The site on this stress protein from Staphylococcaceae posed a problem of mixed chemistry. Helices bearing leucine and tyrosine side chains lay beside a glycine- and proline-containing loop, with acidic residues and an arginine close by. A binder, here a nanobody, had to cover the nonpolar surface while accommodating polar groups that are costly to remove from water.

Target sequence: MKIKLLSATILSTTLLLTACGGNEGKNDAQTEQKQKEVTIDTLIKSFDDKGLSVKDVKKMSHEDFGPAPMKSKEAKQFVVEKDMNARLFYYDNENDLKEMKKYYDQLGKESAMLFSHTYAKGKFLIQANGSIDEKVFKKYTDVMDKEIK

Starting nanobody: EVQLLESGGGLVQPGGSLRLSCAASGRTSSIALIGWFRQAPGKGREFVATILMVLPPPYYGDSVKGRFTISRDNSKNTAYLQMNSLRAEDTAVYYCAASPNAFIRPSDPGNWDYWGQGTQVTVSS

In silico complex, binder last:
Amino acid sequence: MKIKLLSATILSTTLLLTACGGNEGKNDAQTEQKQKEVTIDTLIKSFDDKGLSVKDVKKMSHEDFGPAPMKSKEAKQFVVEKDMNARLFYYDNENDLKEMKKYYDQLGKESAMLFSHTYAKGKFLIQANGSIDEKVFKKYTDVMDKEIK
Amino acid sequence: EVQLLESGGGLVQPGGSLRLSCAASGRTSSIALIGWFRQAPGKGREFVATILMVLPPPYYGDSVKGRFTISRDNSKNTAYLQMNSLRAEDTAVYYCAASPNAFIRPSDPGNWDYWGQGTQVTVSS
Repeated sequence: MKIKLLSATILSTTLLLTACGGNEGKNDAQTEQKQKEVTIDTLIKSFDDKGLSVKDVKKMSHEDFGPAPMKSKEAKQFVVEKDMNARLFYYDNENDLKEMKKYYDQLGKESAMLFSHTYAKGKFLIQANGSIDEKVFKKYTDVMDKEIK
Repeated sequence: EVQLLESGGGLVQPGGSLRLSCAASGRTSSIALIGWFRQAPGKGREFVATILMVLPPPYYGDSVKGRFTISRDNSKNTAYLQMNSLRAEDTAVYYCAASPNAFIRPSDPGNWDYWGQGTQVTVSS
């Protein structure tokens, strides 16, 4: 239980709730925790705070994915290493996320040159160029594990 | 290196049909996407359709959805564009294109590595 939620000056008593953090129109107290909502942007900031590359962040549209079963609510691309990108997706529902992950994984099964790294946590999916080293990719998924409950 | 050769263009009346073929040769195992663009006189290249070499489904530009069908025959390293209900606006040089990268925005011609010479389609009464 940490101060963050609370420091929000505050405030007048009304803030109860505290907490810095934005608020949300509801139970500040709560919780937690983890308090802030996790979004694509907060994850990208967490990557950056850990010293991971997130250069050239670009909002993606459904047209950017061609034949892929793109049903995410939001997607952003960033550069991990020269000419090697990652994409981070947020979904309203788990089935659409699973469909997209399956698509990427099937591409890699059909052709080794179409392999990409994929990881899902909560309502988020990350997909990264398959030439990125597995140990480098794990650094991103470790951040996701920490930030997404 | 990949080479692409289009065929099947020609003159057809409005409402008619044509089938274009794109034969790929060279390092064809490196192709992830094969697709079609077209260029009408005085205009830039417009995306028409693409298909993955290993998985369905195809993906279409809005102007051709429901009228054109892209397909492939991997045993012949060939992609096809079946064009039905042709209109005067479909008059263009049609280009086959290929990319080794499945993760591109298809409508951007700059994302495609290999191009054929083109085949003329003319829809005229």

Every structure described here was predicted, and every binding outcome was inferred from those predictions without any measurement. Residues are numbered sequentially along each chain, not by an antibody scheme. Each step mutated the incumbent, the best design up to that point.

## Step 1: I31→F

The CDR1 mutation I31→F weakened predicted binding and was discarded. Isoleucine had only grazed target M113, and phenylalanine found no stable partner. Elsewhere, binder S107 gained a hydrogen bond to target E63, while binder T50 lost contact with target P67. The ring apparently added bulk without adding useful packing.

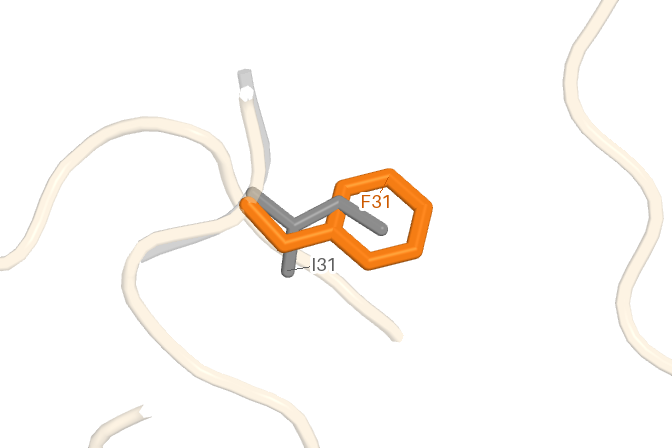
I31→F is shown with the old side chain gray and the new one orange; target residues, blue in other close-ups, are too distant to be drawn. Here and below, any dashes link polar atoms that lie close in one sampled model; the description keeps to bonds found in a majority of the models.

## Step 2: P57→N

With P57→N in CDR2, predicted binding was stronger, and the variant became the incumbent. Proline had scarcely reached target P67, whereas asparagine hydrogen-bonded to its backbone. An amide side chain offers a donor that proline lacks, a plausible source of the gain. Other contacts shifted too: binder Y59 reached target H62, and binder R105 hydrogen-bonded to target S61, although it also approached the like charge of target K58.

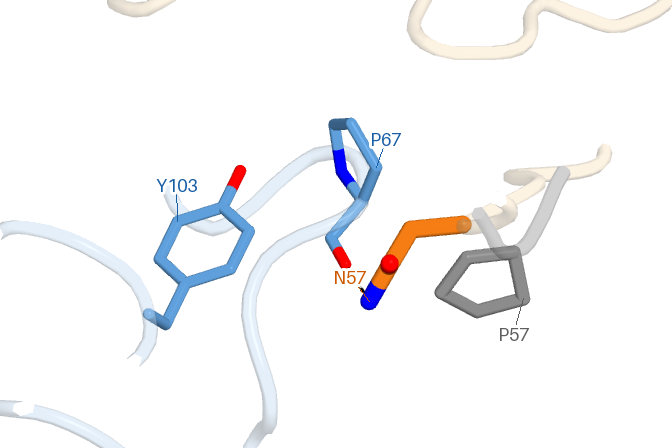
P57→N is shown with target P67 and Y103.

## Step 3: L52→P/Y59→Q

The CDR2 pair L52→P/Y59→Q made the nanobody much less likely to bind, by the model, and was dropped. Binder L52 had rested against target P67, Y103 and L107, and binder Y59 against target H62, G66 and P67. The variant could not be placed reliably on the target. Proline may have removed hydrophobic packing and distorted the backbone, but the effects of the two mutations could not be separated.

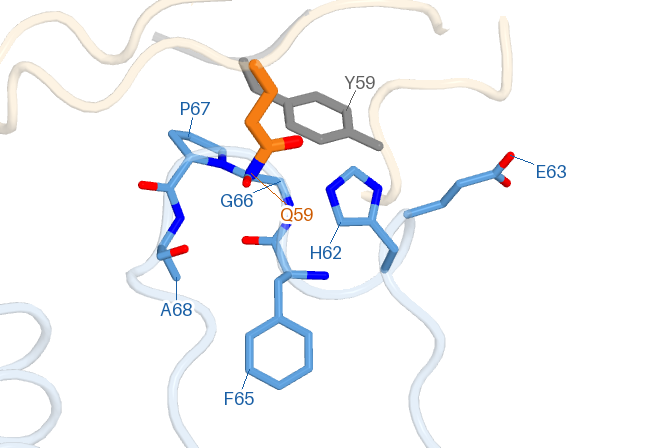
Y59→Q is shown with the variant laid onto the earlier pose, near target H62, G66 and P67.

## Step 4: F103→D

In CDR3, F103→D was expected to enhance affinity and was carried forward. Phenylalanine had lain against target Y104, L107 and L114, with a backbone hydrogen bond to target R87. Aspartate instead formed a salt bridge with R87, hydrogen-bonded to Y104 and touched target F65. The neighbouring binder residue, I104, gained main-chain hydrogen bonds with the backbone of target D64 and G66, although binder Y59 lost some packing.

A carboxylate at an interface needs partners to replace the water it sheds. The target's arginine and tyrosine probably supplied them, and the shorter side chain may have let the two backbones meet.

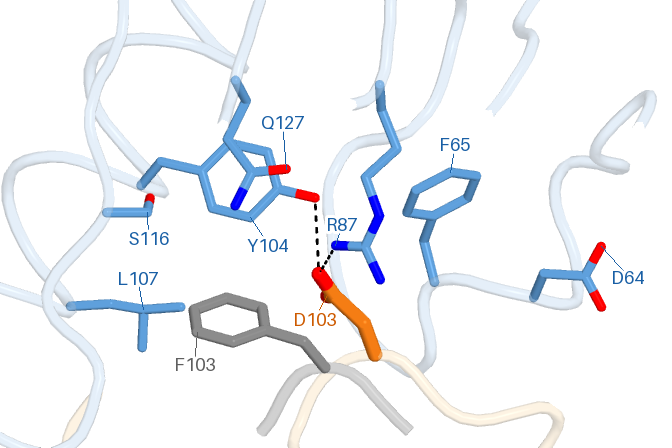
F103→D is shown among target residues including D64, F65, R87 and Y104.

## Step 5: L33→F

Predicted binding became much weaker with L33→F in CDR1, so leucine stayed. Both side chains contacted target P67, but in the variant binder D103 lost its packing against target F65 and Y104 and its hydrogen bond to Y104. The larger ring may have disturbed the seating of CDR3 while gaining no new partner of its own.

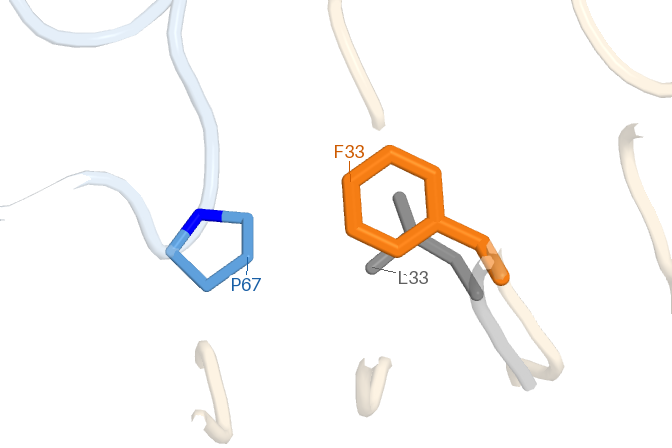
L33→F is shown beside target P67.

## Step 6: P58→A/Y59→L

Together, P58→A/Y59→L in CDR2 strengthened predicted binding, and both mutations entered the incumbent. Before and after, binder position 58 only brushed target P67 while position 59 packed against it, so the contacts did not explain the gain. Leucine is a reasonable partner for a proline ring, and alanine relaxes a backbone constraint, but neither mutation could be credited alone.

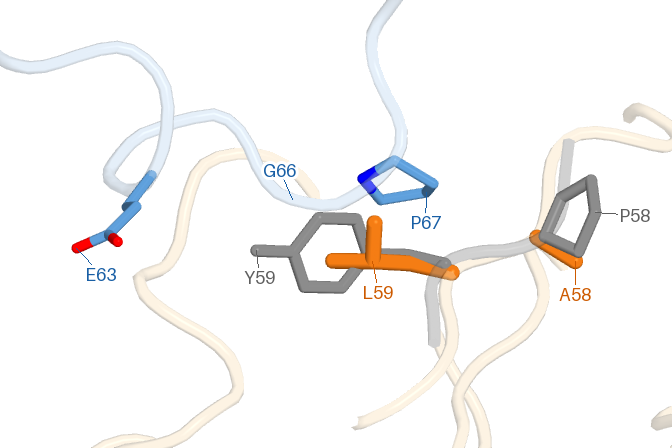
P58→A/Y59→L is shown with target E63, G66 and P67.

## Step 7: A102→K

The CDR3 mutation A102→K was expected to reduce affinity and was not kept. Alanine had made only glancing contact with target F65, G66, P67 and Y103. Lysine reached target Y104 and L107 but brought its positive charge close to target R87. Binder D103 also lost its hold on Y104, and binder A32 left target L114. Repulsion and crowding probably outweighed the added packing.

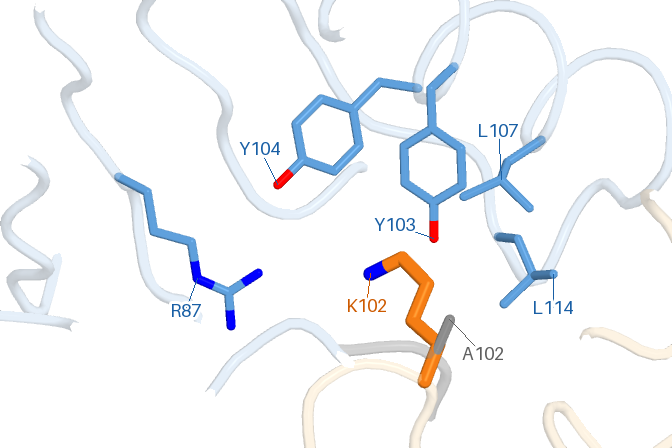
A102→K is shown with target R87, Y103, Y104, L107 and L114.

## Step 8: N57→D

By the model, N57→D in CDR2 left the design much less likely to bind, and the incumbent stood. Asparagine had hydrogen-bonded to the backbone of target P67 and lain against target P67 and Y103. With aspartate the binding pose shifted, leaving that side chain only a marginal contact with target R87. The two residues are similar in shape, but a carboxylate cannot donate a hydrogen bond to a backbone carbonyl, which likely explained the loss.

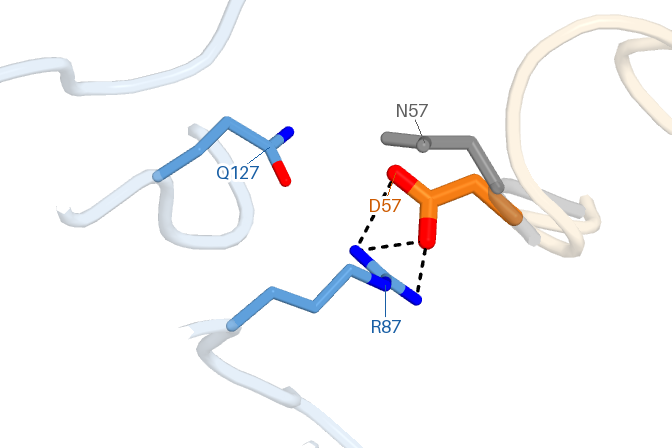
N57→D is shown with the old binder laid onto the new pose, near target R87 and Q127.

## Step 9: P106→S

Predicted binding was essentially unchanged by P106→S in CDR3, and proline was retained. It had rested on target G66, whereas serine only skimmed target E63 and G66. That packing therefore seemed to contribute little.

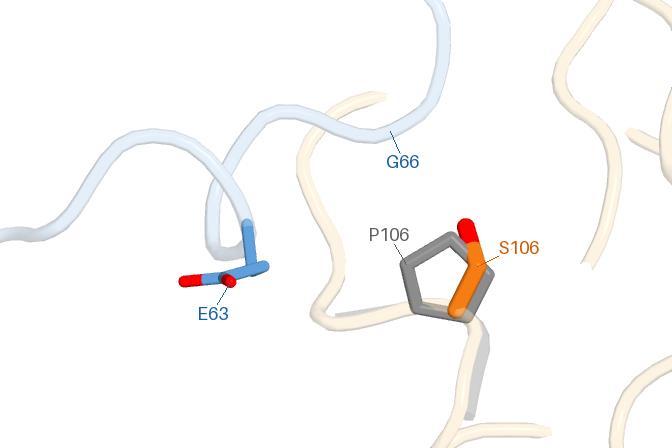
P106→S is shown beside target E63 and G66.

## Step 10: D103→F

The CDR3 reversion D103→F weakened predicted binding, so aspartate remained. Phenylalanine packed against target Y104 and L107, but the salt bridge to target R87 and the hydrogen bond to Y104 disappeared, as did the backbone bond between binder I104 and target D64. In agreement with step 4, the polar network appeared to be worth more than aromatic packing here.

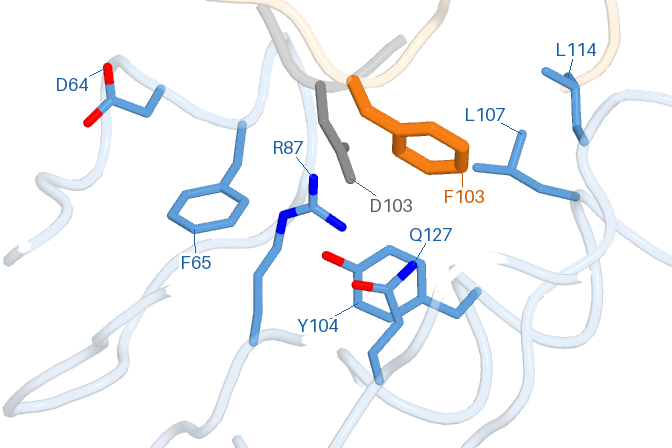
D103→F is shown among target residues including D64, R87, Y104 and L107.

## Step 11: L52→F/P100→R

Combining CDR2 and CDR3 mutations in L52→F/P100→R was expected to reduce affinity sharply, and neither was kept. Binder L52 had fitted among target P67, Y103 and L107, while binder P100 had hardly reached target L114. No dependable pose emerged for the variant. The ring might have overfilled the leucine's space, or arginine might have reshaped CDR3, but the cause remained unresolved.

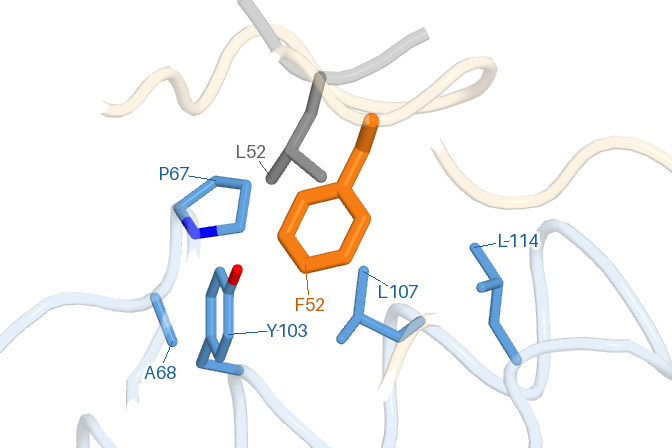
L52→F is shown with target P67, A68, Y103, L107 and L114.

## Step 12: R105→N

After R105→N in CDR3, the nanobody was about as likely to bind as before, by the model, and the incumbent was unchanged. Arginine had hydrogen-bonded to target S61, lain along target E63 and D64, and formed a salt bridge with D64. Asparagine kept only the contact with E63. A salt bridge can return little more than it costs in lost hydration and side-chain freedom, which may have been the case here.

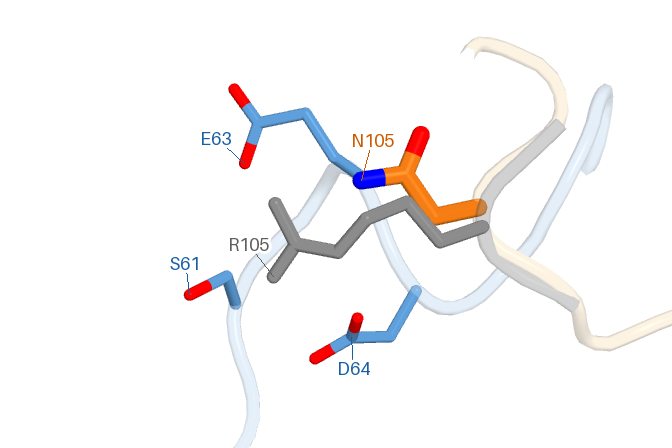
R105→N is shown with target S61, E63 and D64.

## Step 13: N57→K/D103→L

The double mutation N57→K/D103→L, spanning CDR2 and CDR3, gave much weaker predicted binding and was rejected. Lysine still touched target P67 but made no hydrogen bond to its backbone and no contact with target Y103. Leucine still met target F65, R87 and Y104, without aspartate's salt bridge or hydrogen bond. Occupying these sites apparently could not replace polar pairing, although each mutation's share of the loss was unknown.

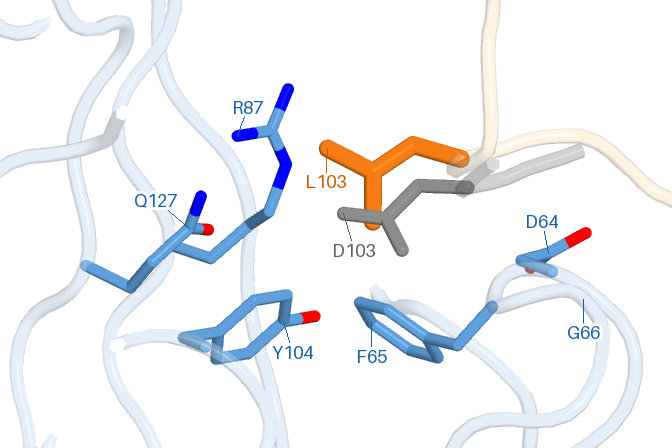
D103→L is shown among target residues including F65, R87 and Y104.

## Step 14: A32→W

A large drop in expected affinity followed A32→W in CDR1, and alanine was kept. Tryptophan contacted target L114, just as alanine had. However, binder L52 lost target P67, and binder D103 lost its packing and hydrogen bond with target Y104. As in step 5, extra bulk in CDR1 seemed to loosen contacts elsewhere.

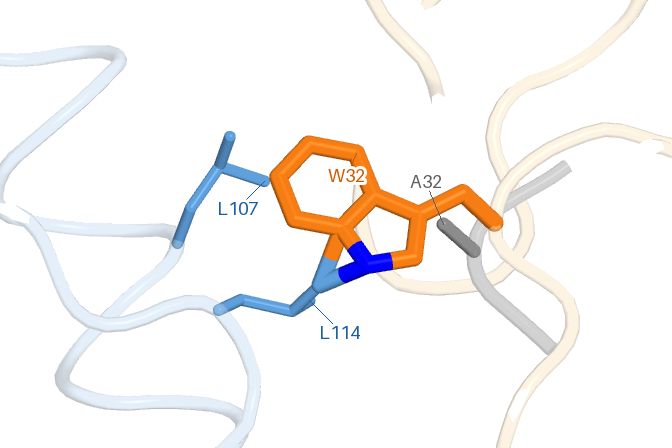
A32→W is shown beside target L107 and L114.

## Step 15: L55→T/D103→Y

With L55→T/D103→Y, in CDR2 and CDR3, the model judged binding much less likely, and the pair was set aside. Leucine had spanned target Y103, Q106 and L107, of which the shorter threonine reached only Q106. The new tyrosine lay against target Y104 and L107 and hydrogen-bonded to the backbone of target L114, but the salt bridge to target R87 was gone. Hydrogen bonds from binder I104 to target D64 and from binder R105 to target S61 were also lost. Either mutation, or both, could have been responsible.

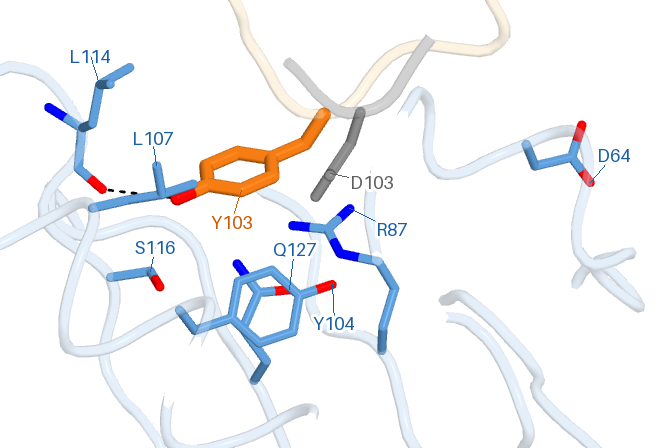
D103→Y is shown among target residues including R87, Y104, L107 and L114.

## Step 16: R105→H

The CDR3 mutation R105→H greatly weakened predicted binding and was not adopted. Arginine had engaged target S61, E63 and D64, whereas the histidine variant had no trustworthy placement. Because asparagine had been tolerated here, loss of the salt bridge was not a sufficient reason, and the contacts offered no other.

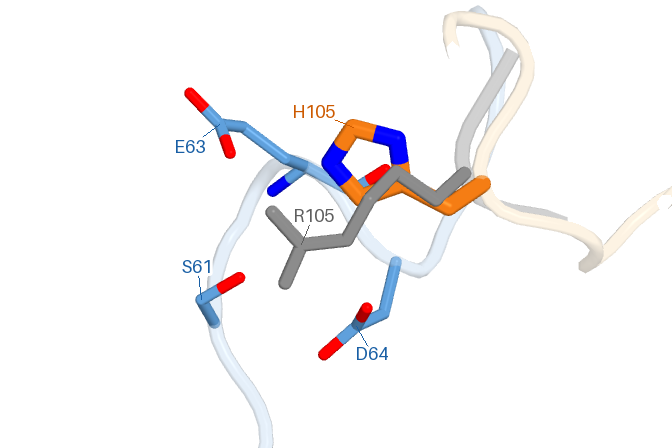
R105→H is shown with the variant laid onto the earlier pose, near target S61, E63 and D64.

## Step 17: A58→S

In CDR2, A58→S made no appreciable difference to expected affinity, and alanine stayed. Both small side chains lay at the edge of contact with target P67, so the added hydroxyl apparently found little to gain or disturb.

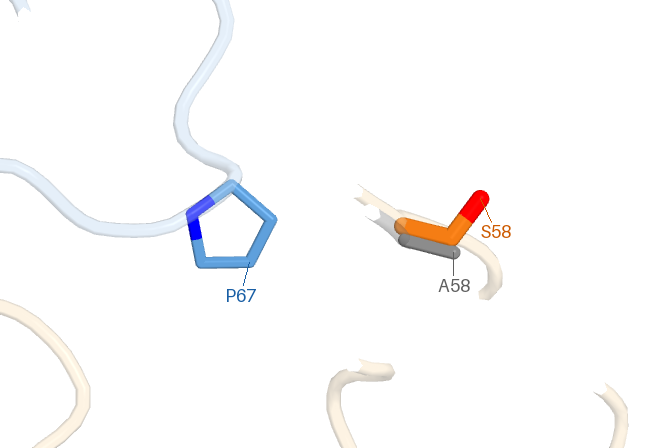
A58→S is shown beside target P67.

## The final design and the target's preferences

The best design was the incumbent established in step 6, carrying P57→N/P58→A/Y59→L/F103→D. Its predicted binding was much stronger than that of the starting nanobody, and its interface was modelled with confidence.

Final nanobody: EVQLLESGGGLVQPGGSLRLSCAASGRTSSIALIGWFRQAPGKGREFVATILMVLPNALYGDSVKGRFTISRDNSKNTAYLQMNSLRAEDTAVYYCAASPNADIRPSDPGNWDYWGQGTQVTVSS

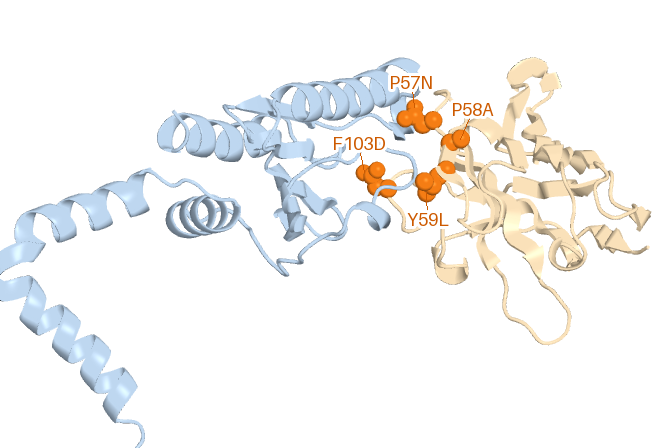
The final complex is shown with the target pale blue, the binder pale orange and the side chains that differ from the start as orange spheres.

The predictions favored specific polar partners beside a closely fitted hydrophobic patch. At binder position 103 they preferred aspartate, paired with target R87 and Y104, with the backbone of binder I104 bonded to target D64 and G66. At position 57 they preferred asparagine, a neutral donor to the backbone of target P67. Binder leucines 33, 52 and 59 packed around that proline, while leucines 52 and 55 covered target Y103 and L107, although 52, 55 and 59 were never varied alone.

The model tolerated serine at binder positions 58 and 106, and asparagine, but not histidine, at 105. It disfavored aromatic bulk at positions 31 to 33, a negative charge at 57, a positive charge at 102 near target R87, and the exchange of the carboxylate at 103 for a hydrophobic side chain.